Q: The target is a mitogen-activated protein kinase from Mesangiospermae.

Target sequence: MATLVEPPDGIRHRGKHYYSMWQTLFEVDTKYVPIKPIGRGAYGIVCSSINRVTNEKVAIKKINNVFENRIDALRTLRELKLLRHIRHENVIALKDVMMPIHRTSFKDVYFVYELMDTDLHQIIKSSQPLSSDHCKYFLFQLLRGLKYLHSANILHRDLKPGNLLINANCDLKYILGWPEPVEVLANS

Starting binder: MTLEEFVEKMNEIVEEYAGKAPKLERRLLRFVEKVAEAPLDEVEEVFIEEFYEVIDAVADDPETNEETEGFFVDTYLELLKLFNKYADDNQ

Modelled complex:
Amino acid sequence: MATLVEPPDGIRHRGKHYYSMWQTLFEVDTKYVPIKPIGRGAYGIVCSSINRVTNEKVAIKKINNVFENRIDALRTLRELKLLRHIRHENVIALKDVMMPIHRTSFKDVYFVYELMDTDLHQIIKSSQPLSSDHCKYFLFQLLRGLKYLHSANILHRDLKPGNLLINANCDLKYILGWPEPVEVLANS
Amino acid sequence: MTLEEFVEKMNEIVEEYAGKAPKLERRLLRFVEKVAEAPLDEVEEVFIEEFYEVIDAVADDPETNEETEGFFVDTYLELLKLFNKYADDNQ
């Protein structure tokens, strides 16, 4: 679970609050209320959160040290530029970007994505069988998303069930992975 | 270093690294101006907050190409080095 904590130097910056999860500090806008960590990798941690202004559930991904050198900074800028311009119903959209105000974490970035309910890997592992109509619908949505990405000259990475995020209404969205495989943006 | 020295050095960095990209340079010069106008005890916070806005604007601008991205990143990294020095001197 995410735990509200005091700022590391005791100085609370306006419009920010601080949570600890898996021994990692999250410095986020006060409109976002982190709930629990939902994923971890070499880059950092993803948590589920709620935007209390819109009442939307979101996933917040903290990426450490992305502005530490030229190569990483260019990669981060280009990824941010790419994610801001992706607009397709079958591809996960970037909703917001946050940077911490504290000097010691100034090199990190937070990406805010829509939160999905599950992924296709979890559905395949479930005891509930998928109907033929559900399978056709999922396949159709995947192909629409991939067609969009190809038309925008975007290379997709790691096309696997874990990167196919699914809502309860059977919407499917492909997530472009940051260099690490498997981004968990679903409430699990 | 003083705020005046910090601002002067920031202007030099912006002109040196971003001068070949006039739109980017104008964005960065406006950023420097906002830092220069900050209350002395808020300079570090204003730097961070306002530079976030520049990053966001560059990322959102469809006219930004790979060359301009390179100029921005070079400028950003030098400004960050300078900012850390200013912050250390004024602890």

A: All structures and outcomes here are predictions from a model, untested by experiment.

Q: What does D61Q+G70L+F72W do to the starting binder?

A: Binder Asp61 grazes target Lys81, Gly70 lies near target Arg70 and Leu74, and Phe72 rests on target Leu77. The mutant is predicted to bind far more weakly, with no reliable placement on the target. Added bulk may crowd the interface, but no single change can be blamed. The start remains the running best.

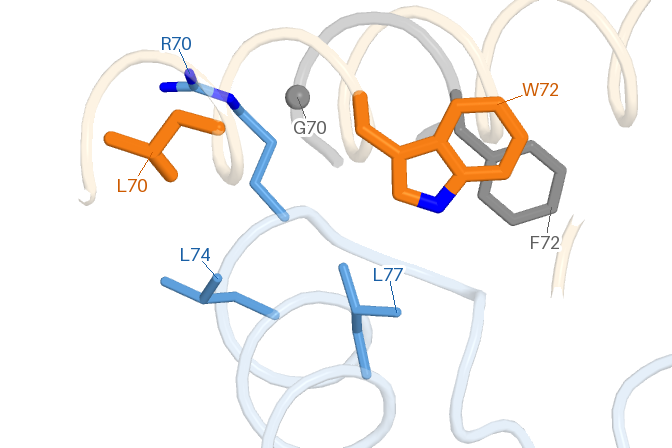
G70L and F72W near target Arg70, Leu74 and Leu77, with old side chains gray, new ones orange and target residues blue. The close-ups each come from a single predicted structure, whose polar contacts are dashed; some don't hold up in repeat predictions, and the text doesn't count them.

Q: What about V73Y?

A: Binder Val73, in helix 4, sits against target Arg70, Ala73 and Leu74. Computed binding goes down sharply, and no dependable complex emerges. The space probably suits a compact side chain and cannot take a tyrosine ring.

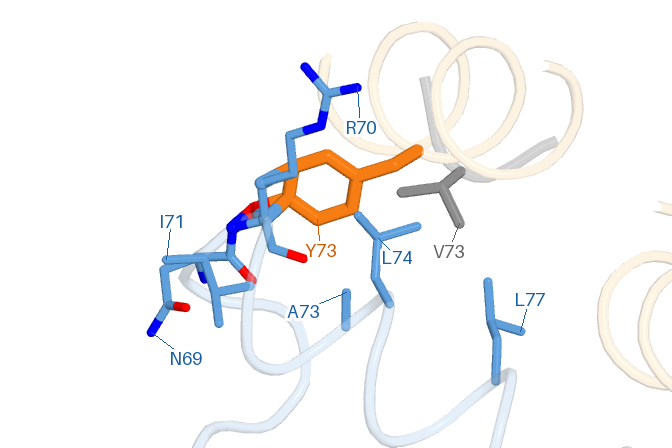
V73Y among target Arg70, Ala73, Leu74 and Leu77.

Q: How does A59G+E69G+Q91V fare?

A: Binder Ala59 touches target Leu80, Glu69 lies on target Leu77 and forms salt bridges with its Arg78 and Lys81, and Gln91 brushes target Arg103. The combination is expected to reduce affinity greatly. Its binding position is uncertain, though the loss of those salt bridges and the loosening of helices by glycine are plausible causes.

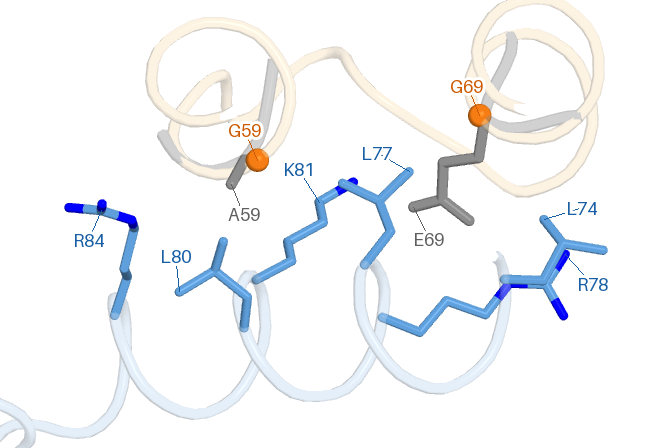
A59G and E69G laid onto the earlier design's pose, near target Leu77, Arg78, Leu80 and Lys81.

Q: And E66Y+D88E?

A: In binder helix 4, Glu66 just reaches target Arg78, while Asp88 forms a salt bridge with target Arg103. Computed binding is about the same. Tyr66 leans on target Arg78 and binder Tyr52 gains a hydrogen bond to the backbone of target Pro100, but Glu88 loses the salt bridge. These effects may cancel, and neither change is kept.

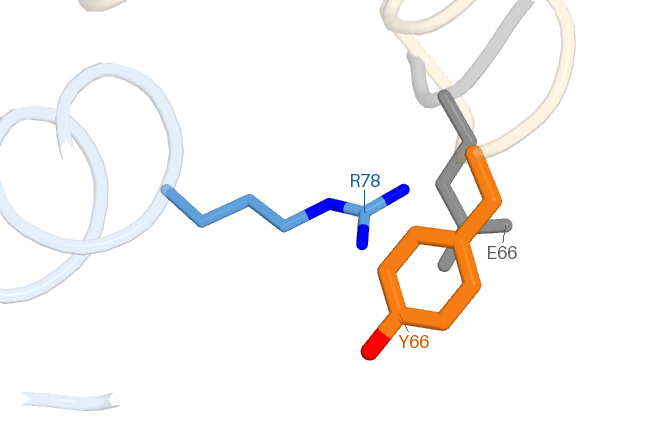
E66Y beside target Arg78.

Q: What happens with I48V?

A: Binder Ile48, in helix 3, contacts target Ile101 and Phe106. Predicted affinity hardly moves. The shorter valine retains only target Ile101, suggesting that reaching Phe106 from here is dispensable. The running best keeps Ile48.

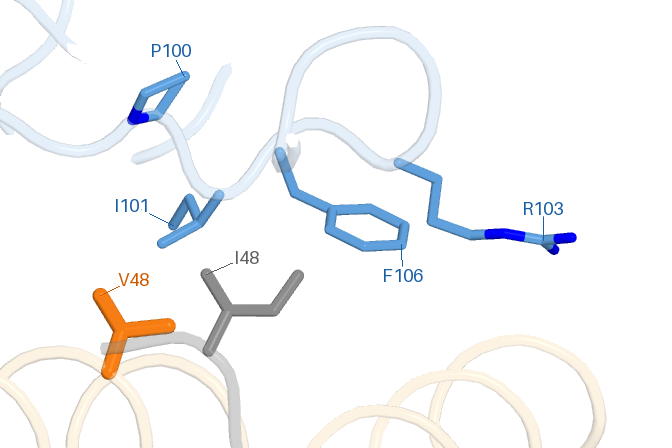
I48V near target Ile101 and Phe106.

Q: What comes of G70E+Y76I?

A: Both lie in binder helix 4, where Gly70 scarcely meets target Arg70 and Leu74, and Tyr76 rests on target Phe67. This mutant is predicted to bind far more tightly and becomes the running best. Glu70 forms salt bridges with target Arg70 and Arg78 and lies along its Leu74. Ile76 keeps the Phe67 contact, while binder Phe51 now reaches target Phe67 and Phe106, and binder Ile55 also meets Phe67. Better charge pairing and closer nonpolar packing may both contribute, since neither change appears alone.

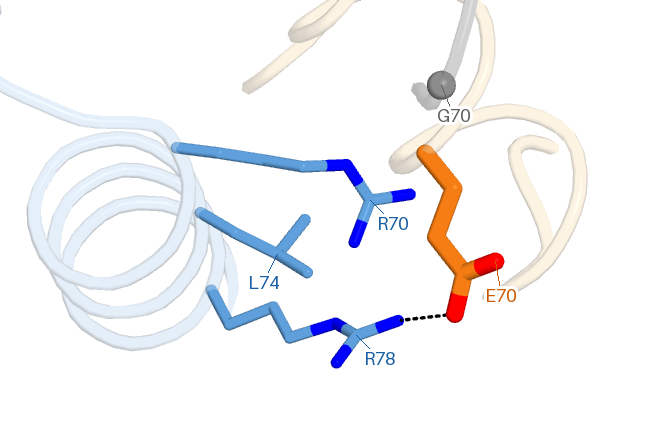
G70E with target Arg70, Leu74 and Arg78.

Q: On that background, what does I48Y do?

A: Binder Ile48 now touches target Ile101, His102 and Phe106. Expected affinity is essentially unchanged. Tyrosine keeps those neighbors and adds target Arg103, hydrogen bonding to its backbone, while binder Asp74 loses its packing against target Arg70. The extra contacts bring no evident net benefit, and the change is dropped.

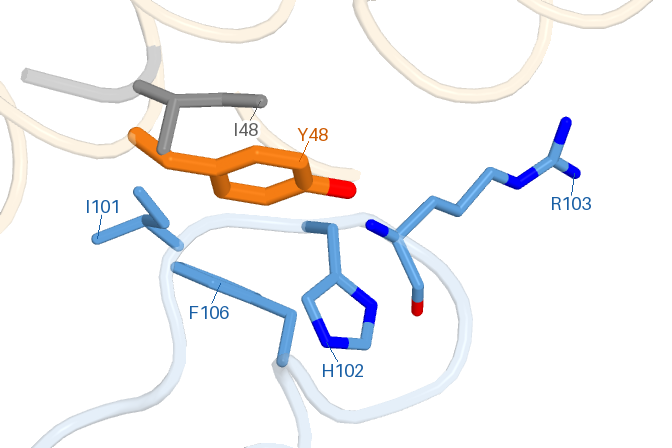
I48Y among target Ile101, His102, Arg103 and Phe106.

Q: How about E66D?

A: Binder Glu66 lies against target Arg78 and hydrogen bonds to it through its own backbone. Computed binding stays level. Aspartate preserves the bond but loses the packing, so side-chain length seems to matter little here. Glu66 stays.

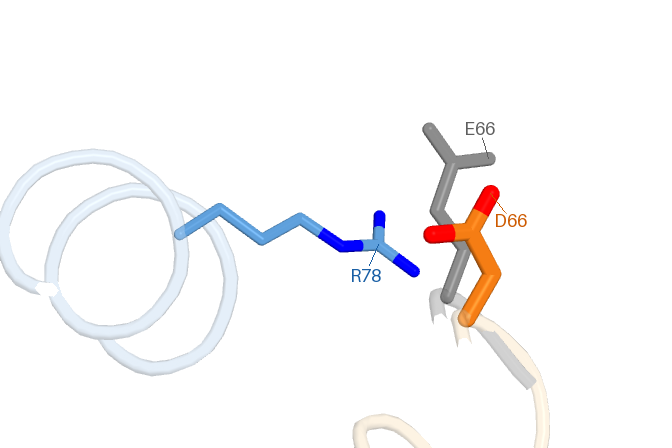
E66D next to target Arg78.

Q: What is the effect of Y52R+E69R+E70F?

A: Binder Tyr52 contacts target Met99, Ile101 and Phe106. Binder Glu69 pairs with target Arg78 and Lys81, and Glu70 with target Arg70 and Arg78. The mutant is predicted to bind much more weakly and has no convincing bound arrangement. Removing acids and adding arginines probably sets the binder against this positively charged surface.

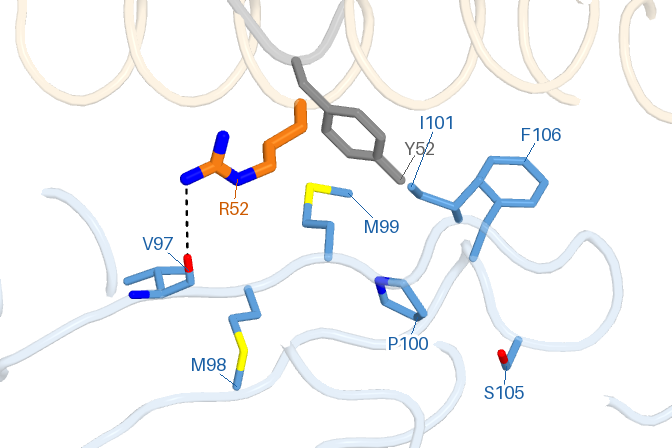
Y52R near target Met99, Pro100, Ile101 and Phe106.

Q: And E69R by itself?

A: Binder Glu69 lies across target Leu77 as it pairs with target Arg78 and Lys81. Computed binding falls steeply, again without a trustworthy complex. This charge reversal is enough on its own, likely because it turns attraction into repulsion.

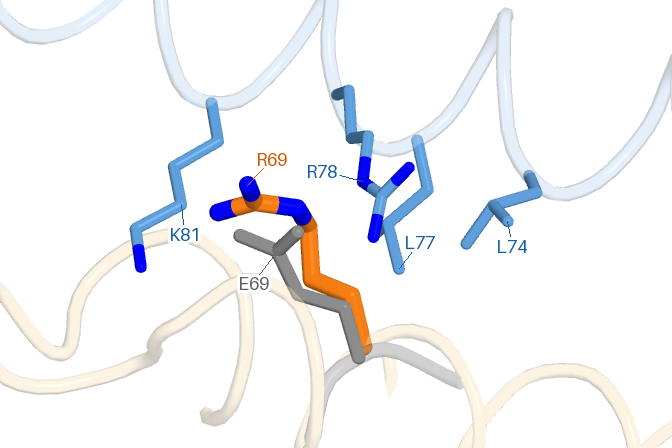
E69R laid onto the earlier design's pose, by target Leu77, Arg78 and Lys81.

Q: What does F51H+D61N+E69N give?

A: Binder Phe51 touches target Phe67 and Phe106, Asp61 skims target Lys81, and Glu69 holds its salt bridges to target Arg78 and Lys81. These changes are expected to reduce affinity severely, leaving the new contacts unresolved. Neutralizing the acids could be responsible, as could placing a more polar histidine against the target's aromatic rings.

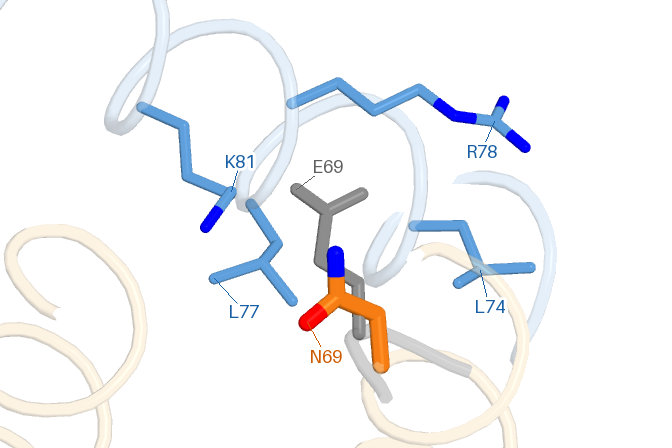
E69N near target Leu77, Arg78 and Lys81.

Q: What about D56M?

A: Binder Asp56, in helix 3, makes a salt bridge and a backbone hydrogen bond with target Arg84. Computed binding goes up, making this the running best. Methionine gives up those bonds and settles against target Leu80 and Arg84, while binder Asn84 gains a backbone hydrogen bond to target Arg103. Covering nonpolar surface appears to be worth more here than the charge pair.

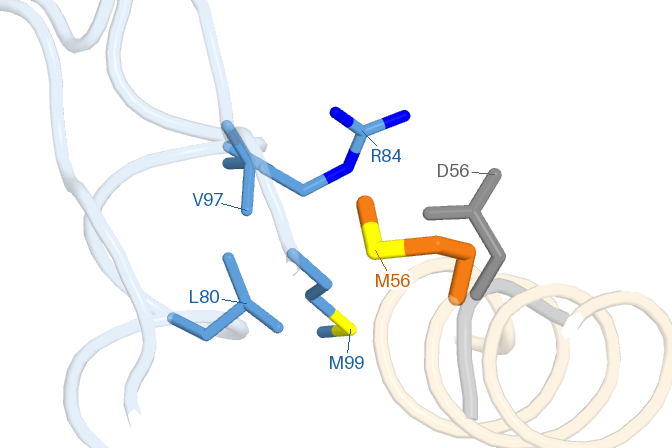
D56M with target Leu80, Arg84, Val97 and Met99.

Q: How does F51L+Y52G+N65T compare with that?

A: Binder Phe51 contacts target Phe67 and Phe106. Tyr52 rests on target Met99, Pro100 and Phe106, hydrogen bonding to the Pro100 backbone, while Asn65, in a binder loop, has no lasting target contact. The mutant is predicted to bind more tightly, and all three changes carry forward. Leu51 keeps only target Phe106, Gly52 hardly reaches target Met99, and binder Glu70 loses packing against target Arg70. However, binder Met56 gains target Val97 and Met99. Removing the tyrosine may make room for that, but the contacts do not fully explain the result or single out one change.

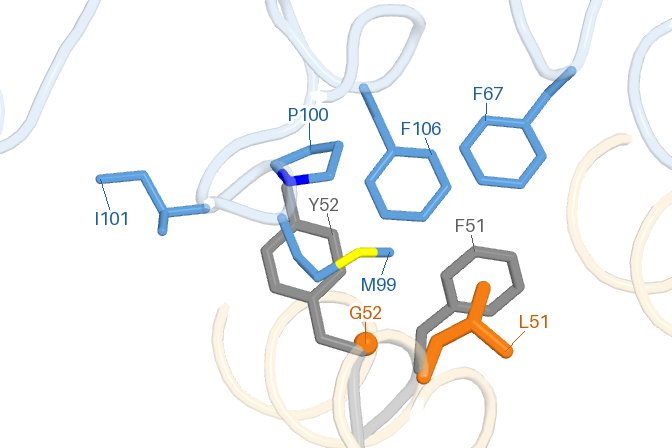
Y52G and F51L near target Phe67, Met99, Pro100 and Phe106.

Q: What happens with A59N+E70L+V73S?

A: Binder Ala59 meets target Leu80, Glu70 pairs with target Arg70 and Arg78, and Val73 sits on target Arg70, Ala73 and Leu74. Computed binding drops a long way, and the mutant cannot be placed with confidence. It puts polar groups at nonpolar contacts and removes a paired charge, any of which might be costly.

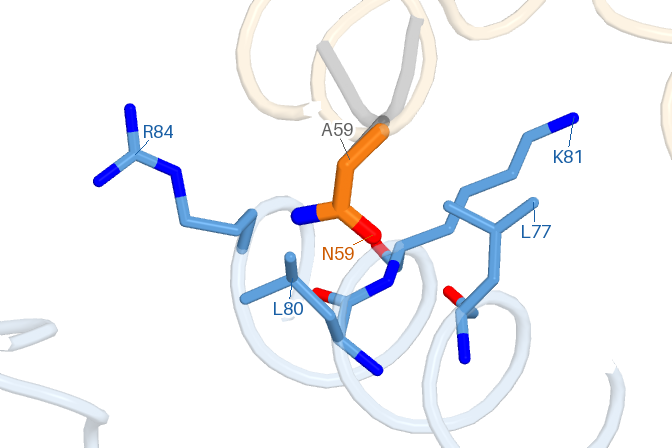
A59N laid onto the earlier design's pose, near target Leu77, Leu80, Lys81 and Arg84.

Q: And A59L?

A: Binder Ala59 offers just a methyl group to target Leu80. The change is expected to reduce affinity greatly. Leucine reaches target Leu77, Leu80 and Lys81, but binder Glu69 and Phe72 come off target Leu77, and binder Asn84 loses its backbone bond to target Arg103. The larger side chain probably acts as a wedge, displacing its neighbors.

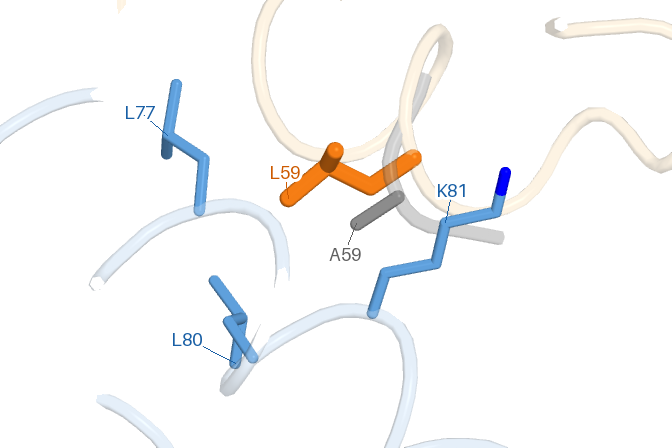
A59L against target Leu77, Leu80 and Lys81.

Q: What does A59L+V73M+L80F do?

A: Binder Ala59 touches target Leu80, Val73 touches target Arg70, Ala73 and Leu74, and the binder's own Leu80 touches target Phe67 and Phe106. The mutant is predicted to bind far more weakly than the running best. Leu59 adds target Leu77, Met73 trades target Arg70 for its Phe67 and Leu77, and Phe80 trades target Phe67 for its Arg103. Binder Ile55 shifts from target Phe67 to Phe106, and binder Met56 loses target Leu80 and Met99. The bulk seems to disturb the seating of helix 3, though A59L alone could account for the drop.

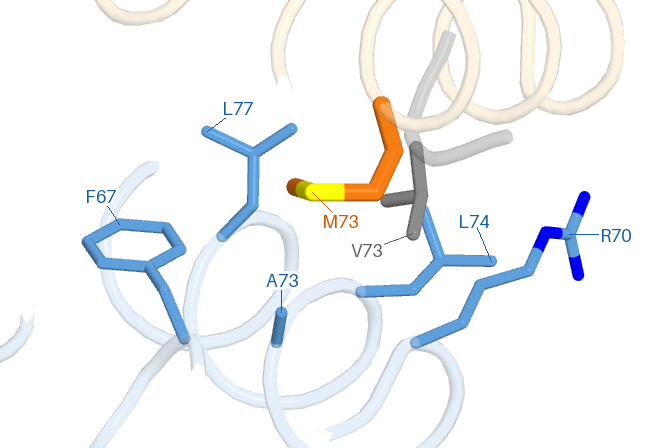
V73M among target Phe67, Arg70, Ala73, Leu74 and Leu77.

Q: How about E69D?

A: Binder Glu69 still lies on target Leu77 and pairs with target Arg78 and Lys81. Computed binding holds about steady. Aspartate preserves these contacts and also rests against Lys81, which binder Thr64 now bonds through its side chain instead of its backbone. Binder Ile48 and Glu70 add packing against target Pro100 and Arg70, respectively. Negative charge seems to matter more than length, and the running best keeps Glu69.

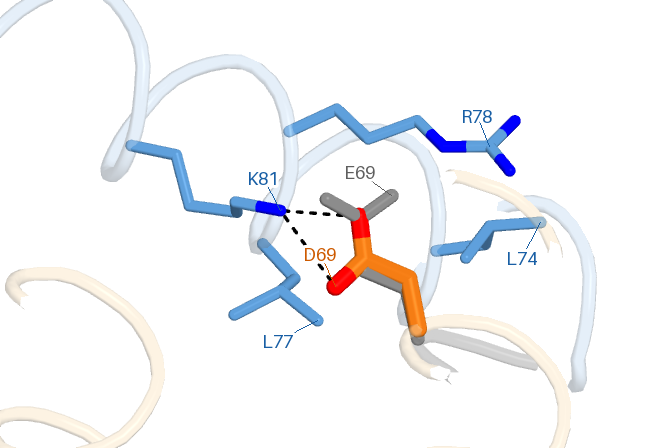
E69D with target Leu77, Arg78 and Lys81.

Q: Which design ranks highest overall?

A: The one carrying F51L+Y52G+D56M+N65T+G70E+Y76I. It has a confidently modelled interface and is predicted to bind far more tightly than the start.

Its sequence: MTLEEFVEKMNEIVEEYAGKAPKLERRLLRFVEKVAEAPLDEVEEVFIEELGEVIMAVADDPETTEETEEFFVDTILELLKLFNKYADDNQ

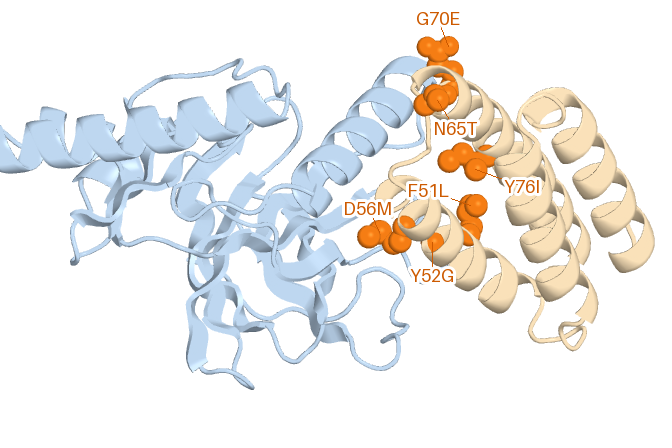
The whole final complex, with the target pale blue, the binder pale orange and side chains that differ from the start as orange spheres.

Q: What does this target want from a binder?

A: The predictions favor acids facing the target's Arg70, Arg78 and Lys81: glutamate or aspartate at binder position 69, with Glu70 and Asp74 nearby. Binder Asp60 and Asp88 pair with target Arg84 and Arg103, though the Asp88 bridge may be replaceable.

They also favor nonpolar side chains of the right size. Binder Met56 covers target Leu80, Val97 and Met99, while binder Ile48, Leu51, Ile55, Ile76 and Leu80 cover the patch around target Phe67 and Phe106. Compact Ala59 and Val73 appear to let the binder sit close to the target's helix. Binder positions 48 and 66 tolerate some variety.

The predictions argue against bulk at binder positions 59 and 73 and against positive charge at 69. Every combination that removes the acid from 69 or 70 is also predicted to bind much more weakly.